Target, the cell division protein ZapA from Chitinophagia: MSDNLIDTPENMIPVNILIADRNYRVKISPKDEEAVRKTAALINQKMVEFKSMYAGSDTQDYISMVLLWFTTEQQQNGQKLYELESIQAQIDSMTTAIDKVLVNTNL

Starting nanobody (VHH), numbered sequentially along the chain: EVQLQASGGGLVQAGGSLRLSCAASRSISDFVSLGWYRQAPGKQRELVASIYFNDGTLYPDSVKGRFAISRDNAENTVYLQMNSLKPEDTAVYYCNTVDEYNNSFWGQGTQVTVSS

All structures and binding outcomes below are computed predictions, not measurements.

## Variant 1: S50H

S50H, in the binder's CDR2, is predicted to be very harmful. The original serine hydrogen-bonds to target E49, whereas the histidine variant cannot be placed reliably on the target. The larger ring may be hard to accommodate among its present neighbors, but there are no dependable contacts to confirm this. The starting design remains the baseline.

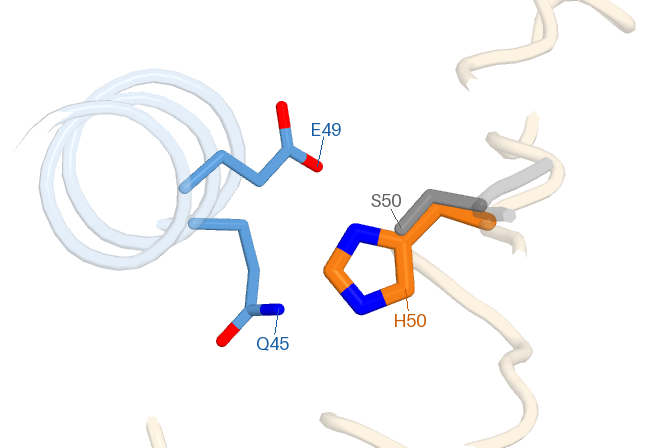
S50H is shown near target Q45 and E49, with the old side chain gray, the new one orange and target residues blue. In every panel, a dashed line is a polar contact in that particular model; the text goes by what most predictions agree on, which may be fewer bonds.

## Variant 2: Y101F

Y101F, in CDR3, is predicted to be harmless, though it brings no gain and is not kept. Phenylalanine rests against target R37 just as tyrosine does, which suggests that this contact has no need of the hydroxyl.

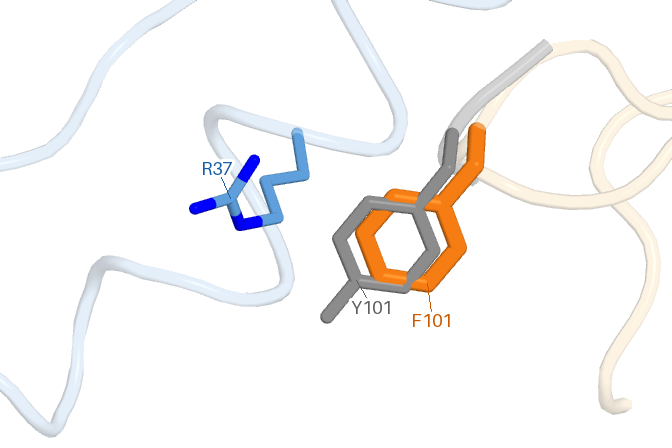
Y101F is shown with target R37.

## Variant 3: S33N

The CDR1 edit S33N underperforms in silico and is dropped. The serine lies against target Q45, and with asparagine the complex has no well-defined arrangement. Both side chains are polar, so the added bulk is a plausible cause.

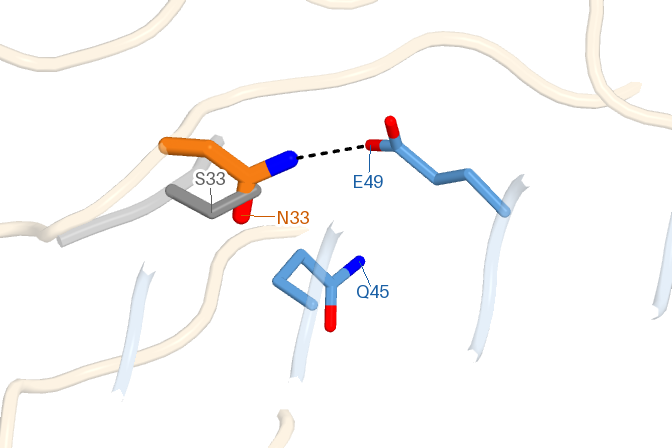
S33N is shown beside target Q45 and E49.

## Variant 4: Y52Q

With Y52Q in CDR2, the modelled interaction is about as strong as before. The tyrosine contacts target L42, K46 and E49 and hydrogen-bonds to the latter two. Glutamine stays against L42 and K46 and reaches target W69, but makes neither hydrogen bond. Meanwhile, binder S33 gains a hydrogen bond to target E49, and binder V32 loses touch with target L42. These changes may offset one another, and tyrosine appears replaceable here. The baseline is unchanged.

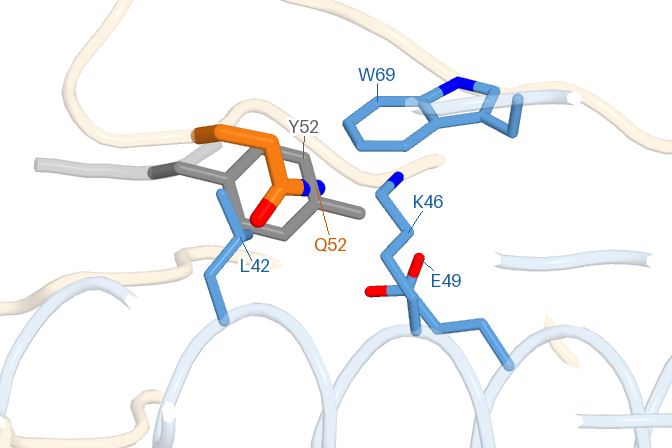
Y52Q is shown among target L42, K46, E49 and W69.

## Variant 5: F53Q

F53Q, also in CDR2, gives a much poorer predicted binder and is discarded. The phenylalanine sits against target K38 and L42, and the glutamine variant finds no convincing position on the target. A leucine and the hydrocarbon stem of a lysine offer a greasy surface, which a polar amide probably covers less well than an aromatic ring.

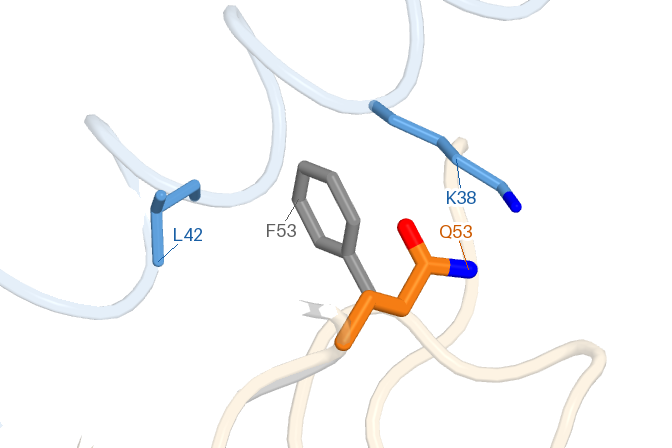
F53Q is shown with target K38 and L42, with the variant laid onto the earlier design's pose.

## Variant 6: S33P

S33P is computed to be strongly unfavorable, so the baseline stands. Serine's contact with target Q45 again gives way to an uncertain complex. Proline removes a backbone NH and a hydroxyl while constraining the chain, so it may distort CDR1. Taken with the asparagine result, this suggests little tolerance for change at binder position 33.

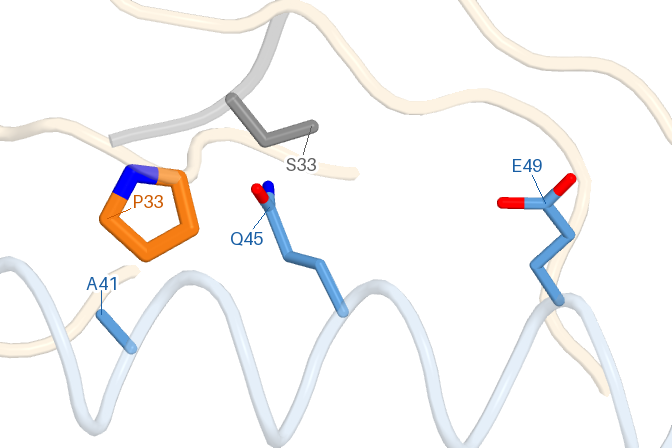
S33P is shown near target A41, Q45 and E49.

## Variant 7: L58F

L58F, in CDR2, is predicted to be helpful and becomes the new baseline. Phenylalanine meets the same target residues as leucine, E49 and M53, but its broad face may fit better against the methionine and the glutamate's stem.

The surrounding interface also shifts. Binder Y52 gains contact with target Q45, and binder N102 with L18 on a target strand. Hydrogen bonds disappear between binder S50 and target E49, binder Y52 and target K46, and binder N102 and the backbone of target A41. Better nonpolar contact seems to outweigh those losses.

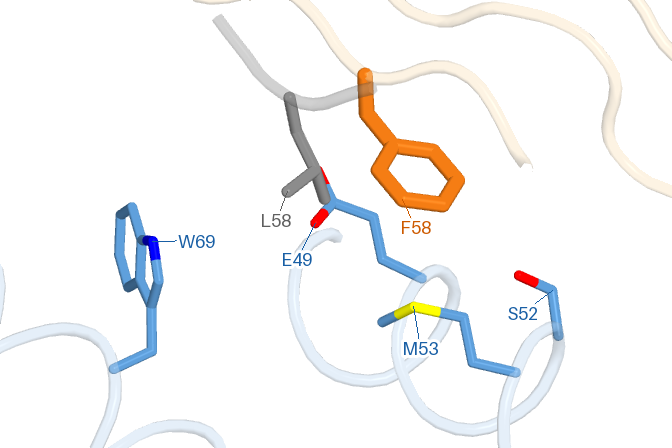
L58F is shown with target E49, S52, M53 and W69.

## Variant 8: D99L

The modelled interaction gets much weaker with D99L in CDR3, and the edit is rejected. The aspartate only grazes target A41, yet the leucine variant has no trustworthy placement. So marginal a contact does not explain the loss. One possibility is that the aspartate helps shape the loop that presents its neighbors to the target.

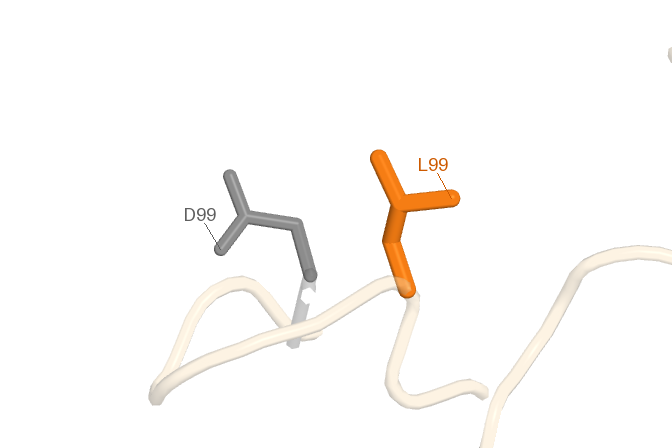
D99L is shown with no target residue close enough to be drawn.

## Variant 9: Y101D

Y101D performs on a par with the baseline in silico and is not carried forward. The ring's contact with target R37 disappears, and aspartate finds no lasting partner, even though its charge complements arginine. Binder S50 and Y52 regain their hydrogen bonds to target E49 and K46, respectively, and Y52 reaches target W69. Binder S33 and Y52 both leave target Q45, and binder F58 leaves target E49. The ring at position 101 looks dispensable, at least with this rearrangement.

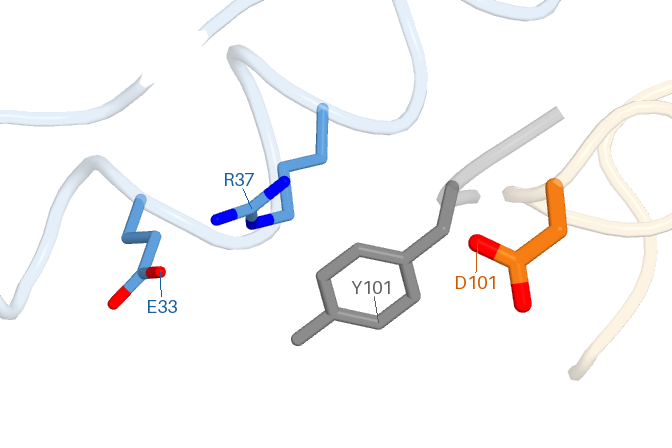
Y101D is shown with target E33 and R37.

## Variant 10: F58I

F58I is computed to be unfavorable, and phenylalanine stays. Isoleucine retains target M53 but exchanges E49 for target F50. Binder L47 gains contact with target M53 and a backbone hydrogen bond with target S52, while binder S50 bonds to target E49 again. However, the contacts that arrived with L58F, binder Y52 with target Q45 and binder N102 with target L18, are lost. Since both leucine and isoleucine trail phenylalanine, a flat aromatic shape probably matters beyond hydrophobicity alone.

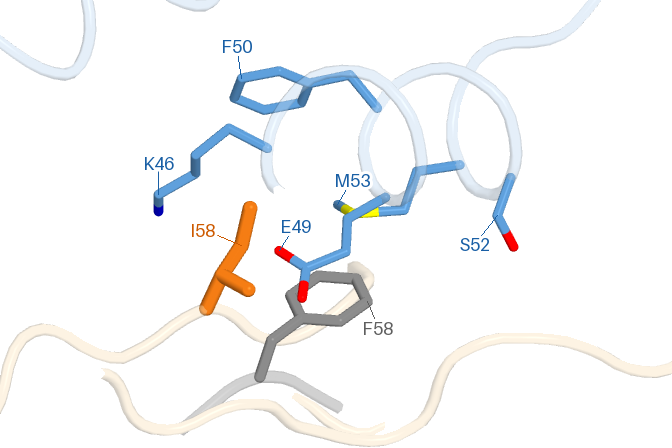
F58I is shown among target K46, E49, F50, S52 and M53.

## Variant 11: F53W

F53W yields a poorer predicted binder and is set aside. Where phenylalanine lies against target K38 and L42, tryptophan only brushes L42. Binder V98 also loses its contact with target Q45. The larger ring apparently cannot settle into the same space, so together with F53Q this points to a need for both nonpolar character and a suitable size.

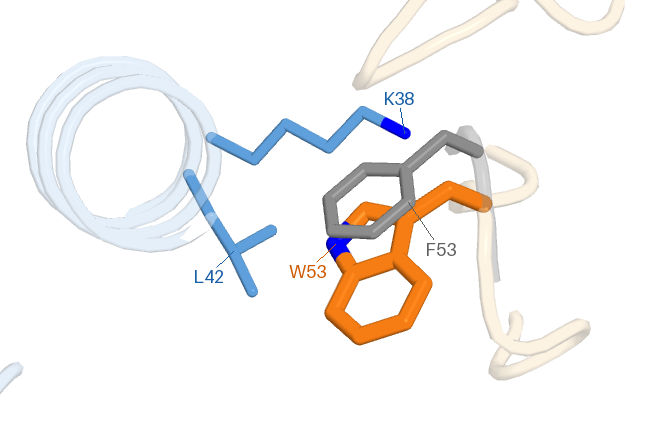
F53W is shown beside target K38 and L42.

## Variant 12: Y101R

Y101R is predicted to be harmful and is not adopted. Arginine gives up the contact with target R37 and forms no persistent replacement. Binder S50 and Y52 recover their hydrogen bonds to target E49 and K46, and binder E100 is no longer close to the like-charged target E34. Against that, binder Y52 loses target Q45 and binder N102 loses target L18. Aspartate also gives up R37 without a net cost, so the penalty may come from placing a positive charge near that target arginine.

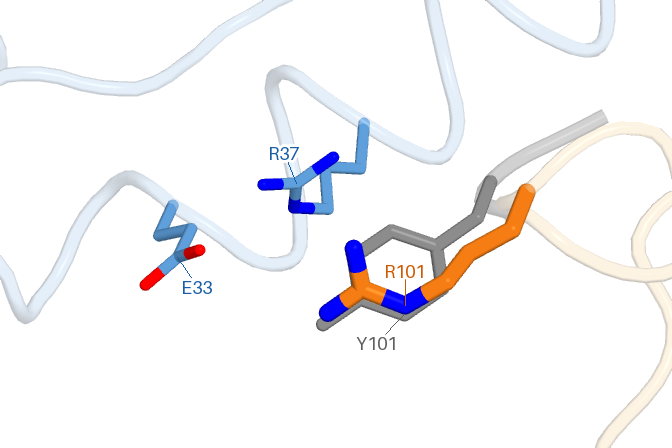
Y101R is shown with target E33 and R37.

## Variant 13: F58R

F58R underperforms by a wide margin in silico, leaving the baseline as it is. The ring's contacts with target E49 and M53 are replaced by a complex too uncertain to interpret. Arginine could in principle pair with E49, but the result suggests that nonpolar cover for M53 is worth more at this position.

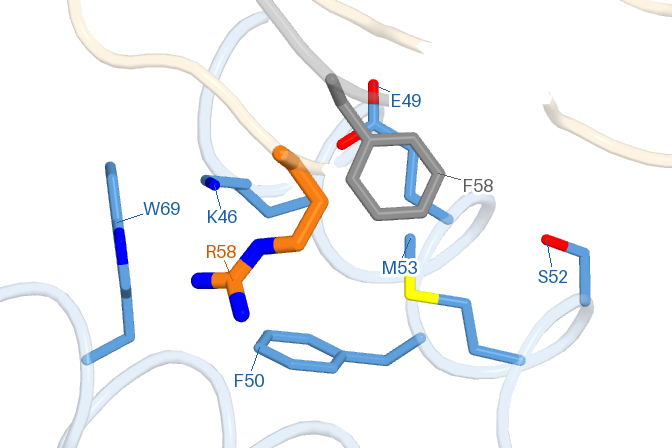
F58R is shown among target K46, E49, F50, S52, M53 and W69.

## Variant 14: Y52H

The modelled interaction gets stronger with Y52H, which joins L58F in the baseline. Tyrosine contacts target L42, Q45, K46 and E49 and hydrogen-bonds to E49. Histidine keeps just the L42 contact and the E49 hydrogen bond, while binder S50 recovers its own bond to E49. The compact ring may let both binder residues engage the glutamate. Size alone is unlikely to be the explanation, since glutamine, which did not bond to E49, gave no gain in the starting design.

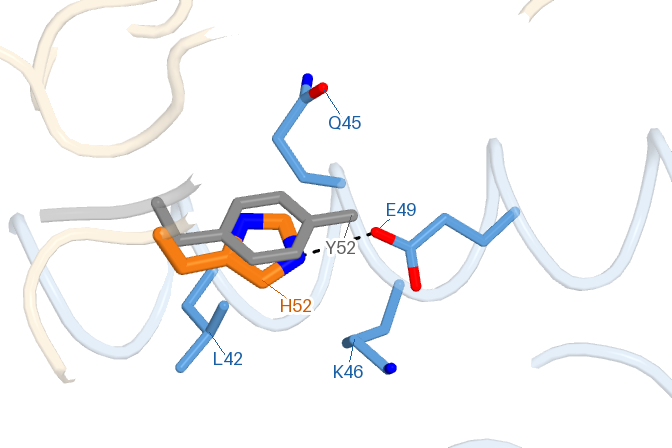
Y52H is shown with target L42, Q45, K46 and E49.

## Variant 15: S50H

S50H, now made alongside H52 and F58, outperforms the baseline in silico and is carried forward. Serine offers only a hydrogen bond to target E49, whereas histidine lies against both target Q45 and E49 and hydrogen-bonds to each.

The same edit was predicted to be very harmful in the starting design, so its value depends on the surrounding binder residues. Replacing the bulky Y52 may have made room for it, but L58F is also present, and no variant separates their roles.

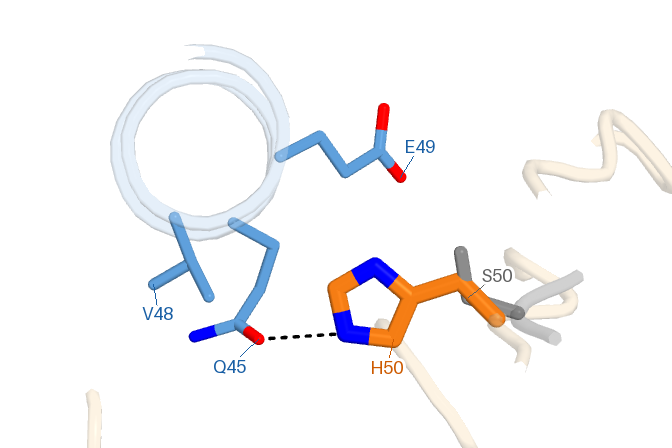
S50H is shown near target Q45, V48 and E49.

## Variant 16: V32F

V32F, in CDR1, is computed to be highly unfavorable and is discarded. Valine nestles against target K38, A41 and L42, while the phenylalanine variant has no dependable docking position. The small target alanine probably leaves a shallow hollow on the helix that suits valine but cannot take a phenyl ring.

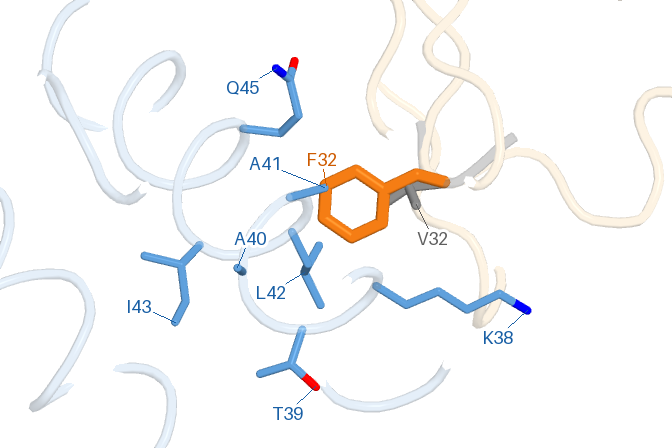
V32F is laid onto the earlier design's pose, with target K38, T39, A40, A41, L42, I43 and Q45.

## Variant 17: Y101F

Repeated on the current baseline, Y101F is again predicted to be neutral, and tyrosine is retained. Either ring leans on target R37, so the hydroxyl still appears to contribute little after the changes in CDR2.

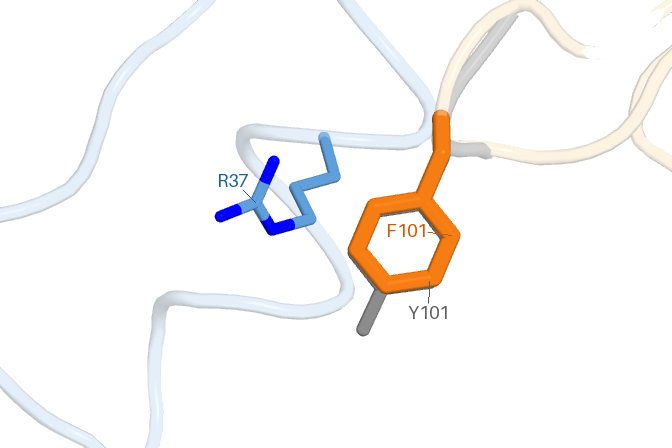
Y101F is shown next to target R37.

## Variant 18: E100L

E100L, in CDR3, leaves predicted binding essentially unchanged and is not kept. Leucine preserves the glutamate's contacts with target R37 and K38 and adds one with target E34. The negative charge therefore seems unnecessary despite the basic neighbors, although the added contact could be compensating for its loss.

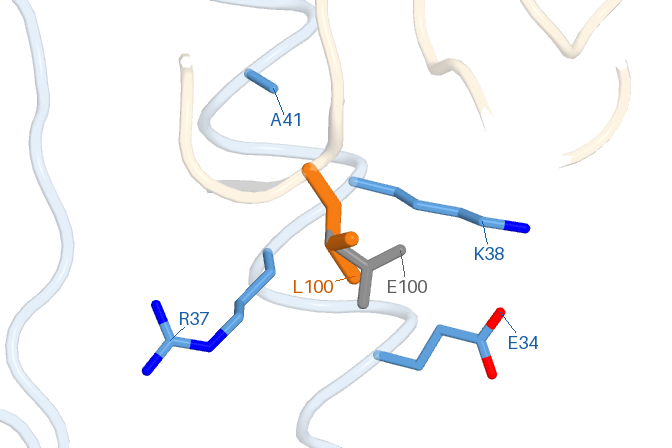
E100L is shown with target E34, R37, K38 and A41.

## The resulting design

The best design overall combines S50H, Y52H and L58F, all in CDR2. It is a much better predicted binder than the starting nanobody, although confidence in its modelled interface is only moderate.

Final sequence: EVQLQASGGGLVQAGGSLRLSCAASRSISDFVSLGWYRQAPGKQRELVAHIHFNDGTFYPDSVKGRFAISRDNAENTVYLQMNSLKPEDTAVYYCNTVDEYNNSFWGQGTQVTVSS

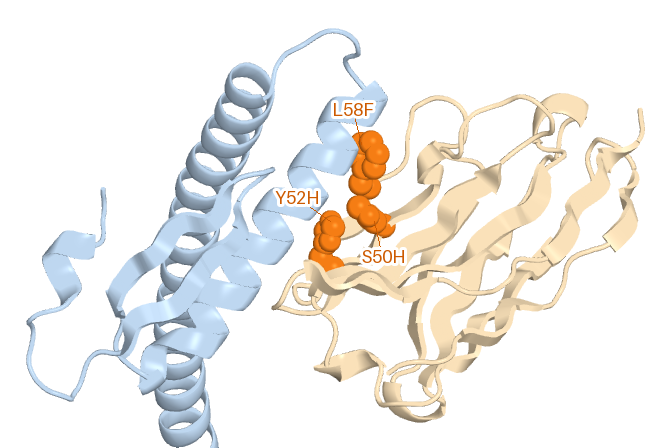
The whole final complex is shown with the target pale blue, the binder pale orange and the side chains that differ from the start as orange spheres.

## What the predictions favor for this target

The site is mainly a helical surface running from target R37 to M53. At its polar center, target Q45 and E49, the predictions favor histidines at binder positions 50 and 52. Both hydrogen-bond to E49, and H50 also bonds to Q45. H50 is favorable only in the background containing H52 and F58, so these residues are best treated as a set.

On either side, the predictions favor nonpolar side chains of well-matched size. Binder V32 and F53 cover target K38 and L42, with V32 also meeting A41, while binder F58 covers target M53 and E49. Binder S33 is best left as serine against target Q45. Binder V98 also contacts Q45, binder L47 contacts target E49, and binder N102 touches target L18 and A41 and hydrogen-bonds to N44, but these three binder positions were not varied.

Near target R37 there is more latitude, with glutamate or leucine tolerated at binder position 100 and tyrosine, phenylalanine or aspartate at 101. The predictions argue against a bulky ring at binder position 32, asparagine or proline at 33, glutamine or tryptophan at 53, an aliphatic residue or arginine at 58, and arginine at 101. They also favor keeping binder D99 over leucine, even though it has almost no direct contact with the target.